Tuning a nanobody against RluF

The target is the dual-specificity RNA pseudouridine synthase RluF from Candidatus Pelagibacterales, or possibly one domain of it: MMHKKIRIAKLLANYNQGSRRRIEELIKNNKVIVNKHTINSPVTFVNTDDEIFVNNRKVKFEKKLKVFKFYKPKNIICSKAKQDNKDIIYDIIPKKFKNFIFAGRLDYNSEGLMILTNSSKITRTLELPKNKFPRTYQVRVYGDCNLKNIKEKSKGSIINGKKYLPFRFVLNSKIKKNTNLEITLFEGKKNEIKEIFKSIKLQVNKLKRVKYGPFCLNRMKPLDIKEITNSEFKEYENYIRKQKG

The starting binder is a 125-residue nanobody: QVQLVESGGGSVQAGGSLRLSCAASGTGDIIIRMGWFRQAPGKEREGVAALGVASGNTYYADSVKGRFTVSLDNAKNTVYLQMNSLKPEDTALYYCAARGVYRPPDGYTSLYDYWGQGTQVTVSA

Structure prediction before any mutation:
């Protein structure tokens, strides 16, 4: 399967071959060979399937895929840069993951499963809307909960001009004004669960993603990082294969 | 609840060294950042050093940079402050502080949720 091509300086910088500026300098000096051709233009598009030499040394694109589950705690921003006095997600994980990327962004006050990987392809695949990976949440709402209203919204809705796809739900328990549900979404729109319940006058006071596609949080505790199992990866591959037909 | 207990304070002559310890115990929260603060008589409490628990990132006040080192022993849930080249100006009550993820919000200005009782450091000329 061919990967989408990007500018060569970006690719080589991602694989520790130098800064983008330094790589562009090497290109100008005819030190970069792509698929047996010396290039002299920084506007050259490549991917890791291309054969690339820098200073007569073959660039090794290690395709050793690493995919981890991460339990994001509440009160952490999914951002690369500090915003106000709020803690960001990269401040609370080990330094060895500083060049890893997250898939499945969660809101500041939300918690639960995110995916942490060294593969931009996997993050794109997980987040691409057409792939409709199921995301399952444990949700607690406060208020006078009428399941008929939830059922109506579960067929799809338009709220404040924004369209939300159908979702699945299961009632787990109801104690006084607190209702515990499992909600499965097939899209990743911002604040979707909160906006849906707000539209039927229910306040979300717990929101925890417990499953993303084949990946399950299981017994992980907040801040845990655990490599996915071979079974989870096989289920991921099967899901992608079925999507393609 | 999380409890923080400092130890290692004492008296030392200028140029000397001390190592403070802060043991974290208890349940009900997950600690993501630990820090050291100090308060000299008649002065406001000030940040001295901080450490991100998972990242290992460290931060130091300019007045102690290069002289103090913060470190963490995850097995013992203990953070240390190694204070070298001590000056009389370092004389203060030193507090350990911790940031958790589950403490209910009480404002945007609180950077730490749990505090120790403090341990005295006195540096004589």
């Amino acid at each position: 399967m061919m990967h989408k091509k990007i500018r060569i300086a970006k690719l080589l910088a991602n694989y520790n071959q130098g800064s983008r500026r330094r790589i562009e300098e090497l290109i100008k000096n005819n030190k970069v060979i792509v698929n047996k051709h010396t290039i002299n233009s920084p506007v050259t598009f490549v991917n890791t399937d291309d054969e690339i030499f820098v200073n007569n040394r073959k660039v090794k694109f290690e395709k050793k895929l690493k995919v981890f589950k991460f339990y994001k705690p509440k009160n952490i921003i999914c951002s690369k840069a500090k915003q106000d006095n709020k803690d960001i997600i990269y401040d609370i994980i080990p330094k060895k993951f500083k060049n890893f990327i997250f898939a499945g962004r969660l809101d500041y006050n939300s918690e639960g499963l995110m995916i942490l990987t060294n593969s931009s392809k996997i993050t794109r695949t997980l987040e691409l809307p057409k792939n409709k990976f199921p995301r399952t949440y444990q949700v607690r709402v406060y208020g006078d909960c009428n399941l008929k209203n939830i059922k109506e919204k579960s067929k799809g809705s338009i709220i404040n001009g924004k369209k939300y796809l159908p979702f699945r739900f299961v009632l787990n328990s109801k104690i006084k004004k607190n209702t515990n549900l499992e909600i499965t979404l097939f899209e990743g729109k911002k604040n979707e669960i909160k906006e849906i319940f707000k539209s039927i006058k229910l306040q979300v006071n717990k929101l925890k993603r417990v499953k993303y596609g084949p990946f399950c949080l299981n017994r992980m505790k907040p801040l845990d990082i655990k490599e996915i199992t071979n079974s989870e990866f096989k289920e991921y591959e099967n899901y992608i294969r079925k999507q393609k037909g | 609840q999380v409890q923080l207990v400092e130890s290692g304070g004492g008296s030392v002559q200028a140029g000397g060294s001390l190592r403070l310890s802060c043991a974290a115990s208890g349940t009900g929260d997950i600690i993501i950042r630990m820090g050291w603060f100090r308060q000299a008589p008649g002065k406001e409490r000030e940040g001295v050093a901080a450490l991100g628990v998972a990242s290992g990132n460290t931060y130091y006040a300019d007045s102690v940079k290069g002289r103090f080192t913060v470190s963490l022993d995850n097995a013992k849930n203990t953070v240390y402050l190694q204070m070298n080249s001590l000056k009389p100006e370092d004389t203060a009550l030193y507090y350990c502080a911790a940031r958790g993820v589950y403490r209910p919000p009480d404002g945007y200005t609180s950077l730490y949720d749990y505090w120790g009782q403090g341990t005295q450091v006195t540096v004589s000329a």

The site spans the target's helical Asp91 and Ile92, loop residues including Pro73, Asn75, Asp87 and Pro222, and Leu223 on a strand. Numbering is sequential along each chain, with no antibody scheme applied. Every structure and binding effect here comes from computation, not experiment. Each mutant is made from the best design so far, the incumbent, and compared with it.

Q: Would Y108N change how strongly the binder holds the target?

A: No, the prediction is essentially unchanged. Tyr108 in the binder's CDR3 only grazes the target's Asn85, and asparagine makes no lasting contact, so the ring seems to contribute little. The starting design stays.

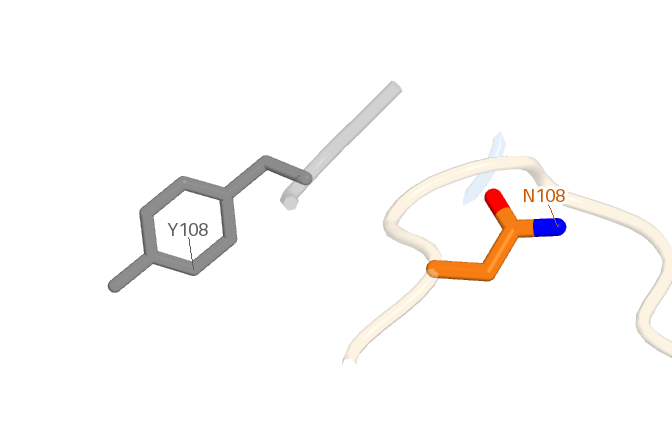
Y108N, with the old binder overlaid on the new pose, the old side chain gray and the new orange; target residues, blue in these close-ups, are too distant to appear. Throughout, dashed lines are the polar contacts of just the one model drawn; a bond that most other predictions lack is treated as absent in the text.

Q: With S55D, is binding tightened or loosened?

A: Seemingly neither, in the model. Ser55 in CDR2 rests against the target's Asp91 and hydrogen-bonds to its backbone. Aspartate gives that up and brings like charges together. Elsewhere, binder Ile30 gains target Pro222 while binder Ile32 loses target Leu223. The contacts do not clearly explain the tie, and serine stays.

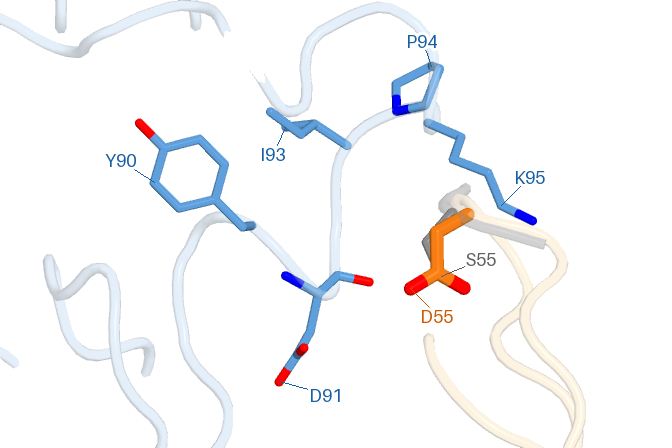
S55D beside target Tyr90, Asp91 and Lys95.

Q: Does S110G give better affinity than the incumbent has?

A: Yes, better predicted affinity. Neither serine nor glycine at this CDR3 position touches the target steadily, so contacts offer no explanation. Glycine may let the loop settle more comfortably, but that is a guess. S110G is carried forward.

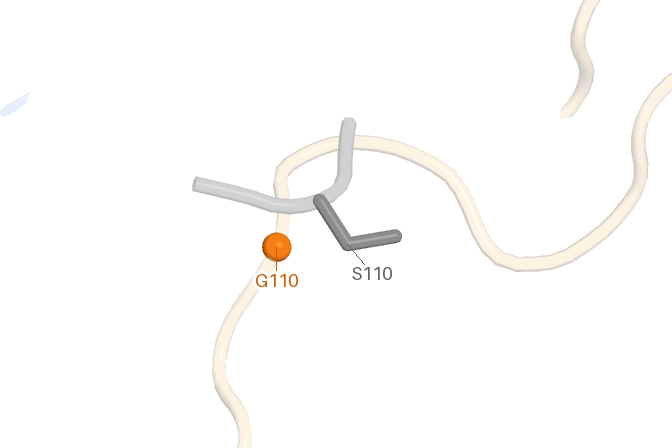
S110G, with no target residue near enough to draw.

Q: True or false: the R99Q mutant would outperform the incumbent.

A: False, it is predicted to fall far short. Arg99 in CDR3 forms a salt bridge with the target's Asp87 and a hydrogen bond to the backbone of Asn75. Glutamine is shorter and neutral, so it cannot supply that charge pairing. The mutant's placement is too uncertain to say what it touches instead.

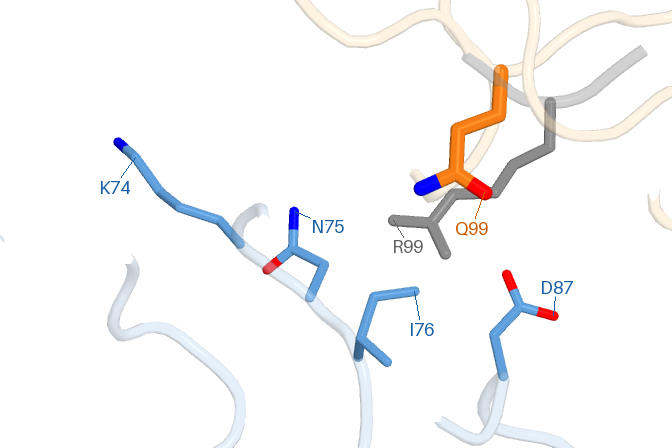
R99Q near target Lys74, Asn75, Ile76 and Asp87.

Q: Would the V101Y mutant be preferred for engaging the target?

A: No, the incumbent is expected to bind far better. Val101 in CDR3 nestles against the target's Pro73 and Leu223. Tyrosine may be too large for this nonpolar spot, though the model finds no reliable arrangement in which to check that.

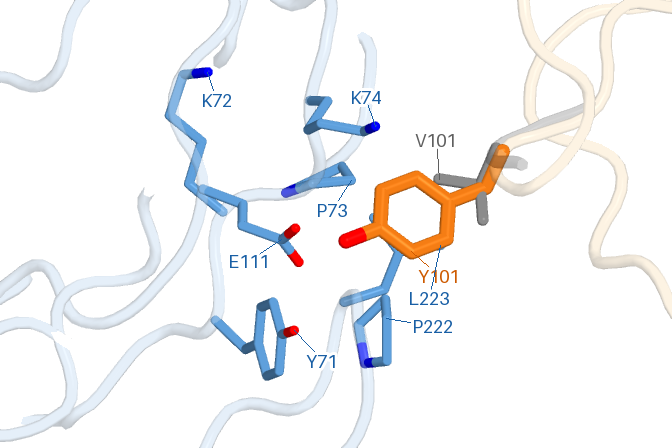
V101Y, overlaid on the earlier design's pose, near target Pro73, Lys74, Pro222 and Leu223.

Q: Would G52F leave the binder holding the target any differently?

A: Yes, far more strongly, by prediction. Gly52 in CDR2 has no side chain and only skims the target's Asp91. Phenylalanine lays its ring against Asp87, Asp91 and Ile92, probably filling vacant space. The binder's Tyr59 also comes to rest on Asp91, while its Leu111 leaves target Asn85. G52F joins S110G in the incumbent.

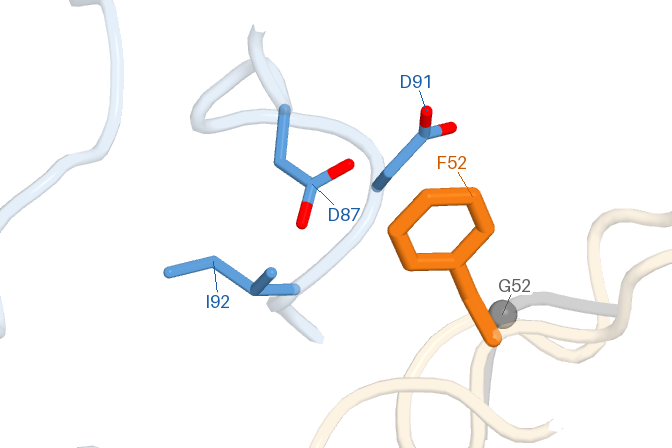
G52F against target Asp87, Asp91 and Ile92.

Q: Does R33K tighten or loosen binding?

A: It tightens it, by the look of the model. Arg33 in CDR1 forms a salt bridge with the target's Asp87. Lysine keeps the bridge and also lies snugly against that residue, suggesting that its slimmer tip delivers the same charge with a better fit. R33K is kept too.

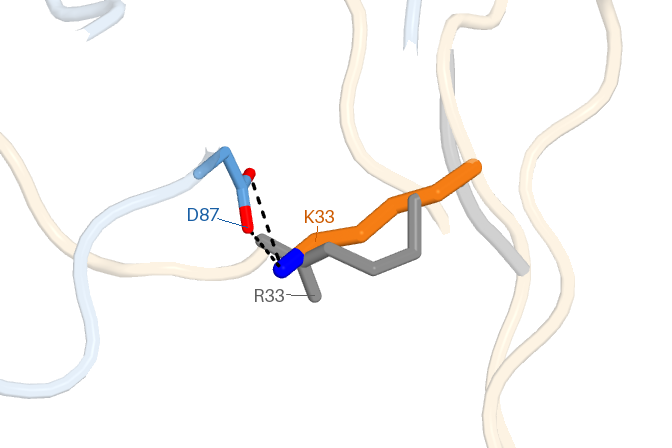
R33K beside target Asp87.

Q: Does N57Q improve on the incumbent's affinity?

A: No, the computed affinity is about equal. Asn57 in CDR2 hydrogen-bonds to the target's Asp91 at this stage. Glutamine, one carbon longer, leans on Asp91 instead. The exchange appears even, and asparagine remains.

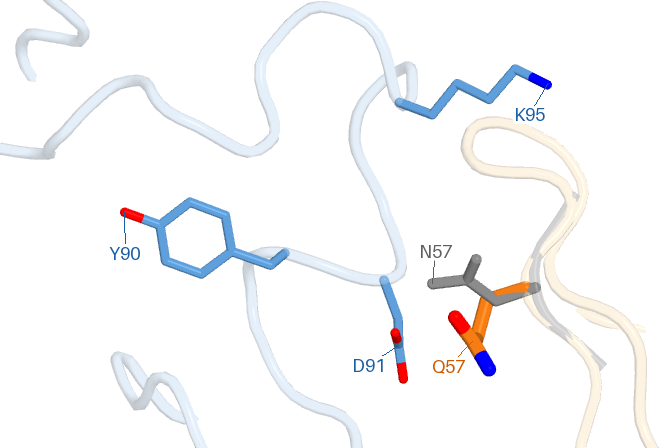
N57Q near target Tyr90, Asp91 and Lys95.

Q: True or false: the R99Y mutant would beat the incumbent.

A: False, it is modelled as binding far more weakly. The binder's Arg99 now lies along the target's Asn75, hydrogen-bonds to the backbone of Lys74 and Asn75, and pairs with Asp87. Tyrosine manages only hydrogen bonding to Asn75. A long polar side chain apparently cannot stand in for the charged one.

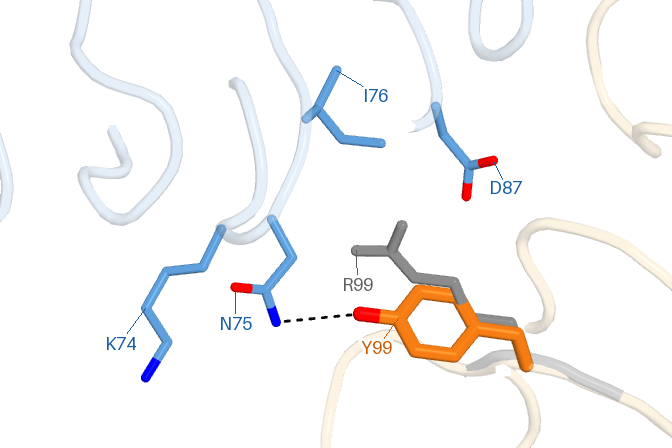
R99Y near target Lys74, Asn75, Ile76 and Asp87.

Q: Would the I32W mutant be the better choice for engaging the target?

A: No, the incumbent is predicted to bind better. Ile32 in CDR1 meets the target's Ile92. Tryptophan keeps that contact and spreads to Ile76, Asp87 and Leu223, but the binder's Arg99 loses its hold on target Lys74 and Asn75. The added bulk seems to cost more by disturbing this neighbor than it earns for itself.

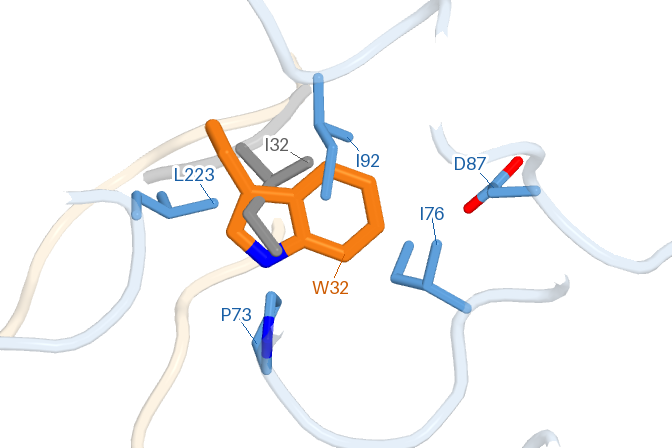
I32W among target Ile76, Asp87, Ile92 and Leu223.

Q: Would F52H alter the strength of binding?

A: Yes, the model has it binding more weakly. Histidine at this CDR2 position still touches the target's Asp87 and Asp91, and adds a hydrogen bond to Asp87. However, it loses phenylalanine's contact with Ile92, and the binder's Tyr59 slips off Asp91. Although binder Ile32 picks up target Leu223, the larger, less polar ring appears to suit this space better, so Phe52 stays.

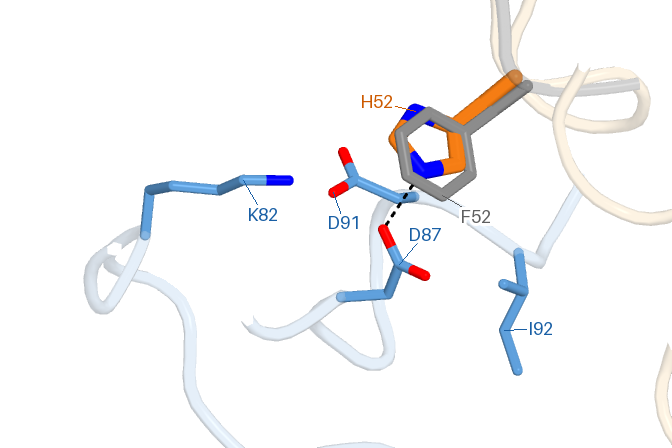
F52H near target Asp87, Asp91 and Ile92.

Q: With Y102E, is binding tightened or loosened?

A: Neither, as far as the prediction shows. Tyr102 in CDR3 sits against the target's Pro222. Glutamate finds no steady partner, and the binder's Val101 also loses target Pro73. Rings often stack well on proline, yet this pairing seems dispensable. The incumbent stands.

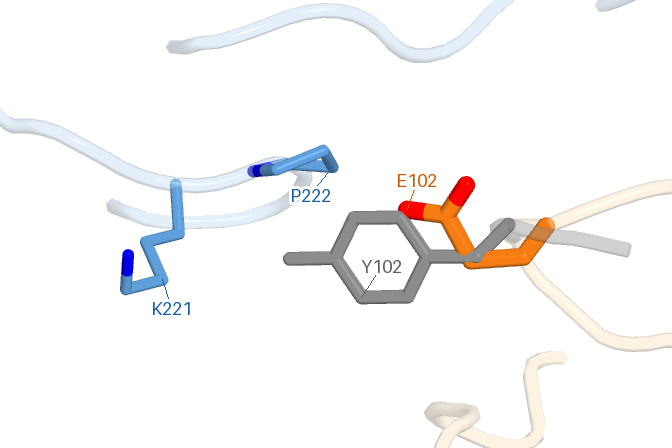
Y102E near target Lys221 and Pro222.

Q: Does Y102D give the binder better affinity?

A: No, the expected affinity is about the same. Aspartate likewise gives up the target's Pro222 and gains nothing lasting. With both acids tolerated, binder position 102 probably bears little of the load. Tyrosine is retained.

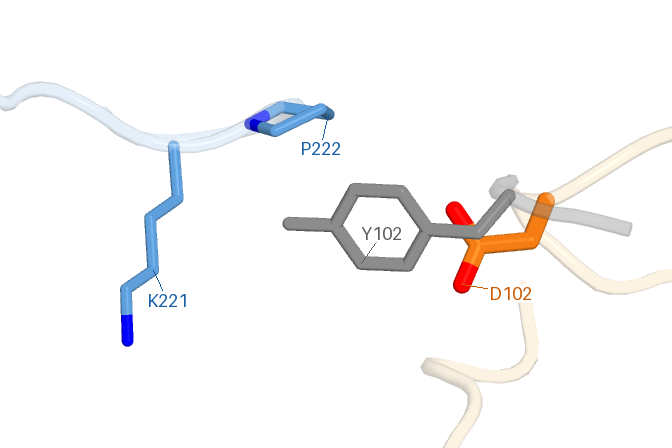
Y102D near target Lys221 and Pro222.

Q: True or false: the R99M mutant would outdo the incumbent.

A: False, it would do far worse, by prediction. Methionine is long and flexible like arginine, but merely brushes the target's Asn75 and Asp87, with no salt bridge or backbone hydrogen bonds. Glutamine, tyrosine and methionine all lack arginine's charged, hydrogen-donating tip, which is the likely common cause.

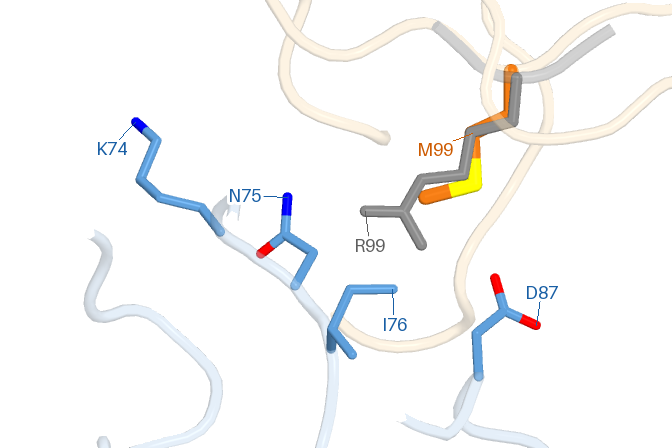
R99M near target Lys74, Asn75, Ile76 and Asp87.

Q: Would the V101E mutant be preferred over the incumbent?

A: No, the incumbent's modelled binding is far stronger. The binder's Val101 now fits against the target's Pro73, Pro222 and Leu223. Glutamate keeps Pro73 and hydrogen-bonds with Lys74 and Asn75, but leaves Pro222 and Leu223 and brings its charge near the target's Glu111. Other contacts shift too: binder Ile32 and Ala54 abandon target Ile92 for Pro73 and Leu223, respectively. Taken with the tyrosine result, this suggests a spot for something compact and nonpolar.

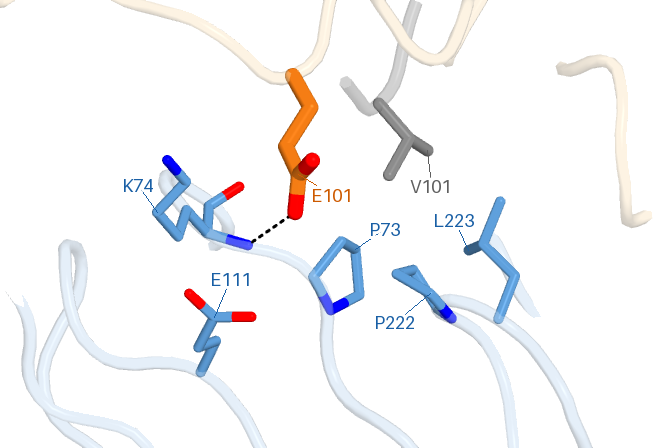
V101E near target Pro73, Lys74, Glu111, Pro222 and Leu223.

The best design overall carries R33K, G52F and S110G. It is predicted to bind far better than the starting nanobody, and its interface is modelled with confidence. Its sequence is: QVQLVESGGGSVQAGGSLRLSCAASGTGDIIIKMGWFRQAPGKEREGVAALFVASGNTYYADSVKGRFTVSLDNAKNTVYLQMNSLKPEDTALYYCAARGVYRPPDGYTGLYDYWGQGTQVTVSA

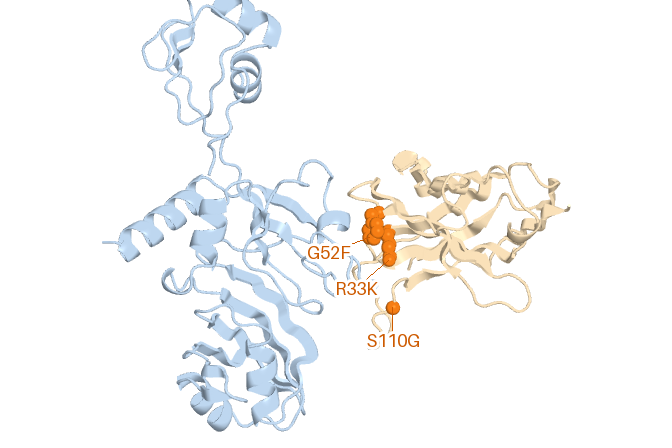
The whole final complex, with the target pale blue, the binder pale orange and the mutated side chains as orange spheres.

So what does this target want from a binder? The predictions favor positive charge around its Asp87, supplied by lysine at binder position 33 and arginine at 99, the latter also gripping the backbone of target Lys74 and Asn75. They favor a nonpolar aromatic ring at binder position 52, reaching target Ile92, and modest aliphatic side chains at 32 and 101, facing Ile92 and the patch of Pro73, Pro222 and Leu223, respectively. Glycine is preferred to serine at binder position 110, for reasons the contacts leave open.

Binder positions 55, 57, 102 and 108 tolerate the substitutions tried, with no predicted gain. The models argue against removing the charge at 99, putting a bulky or acidic residue at 101, crowding 32 with tryptophan, or trading the nonpolar contact at 52 for a hydrogen bond.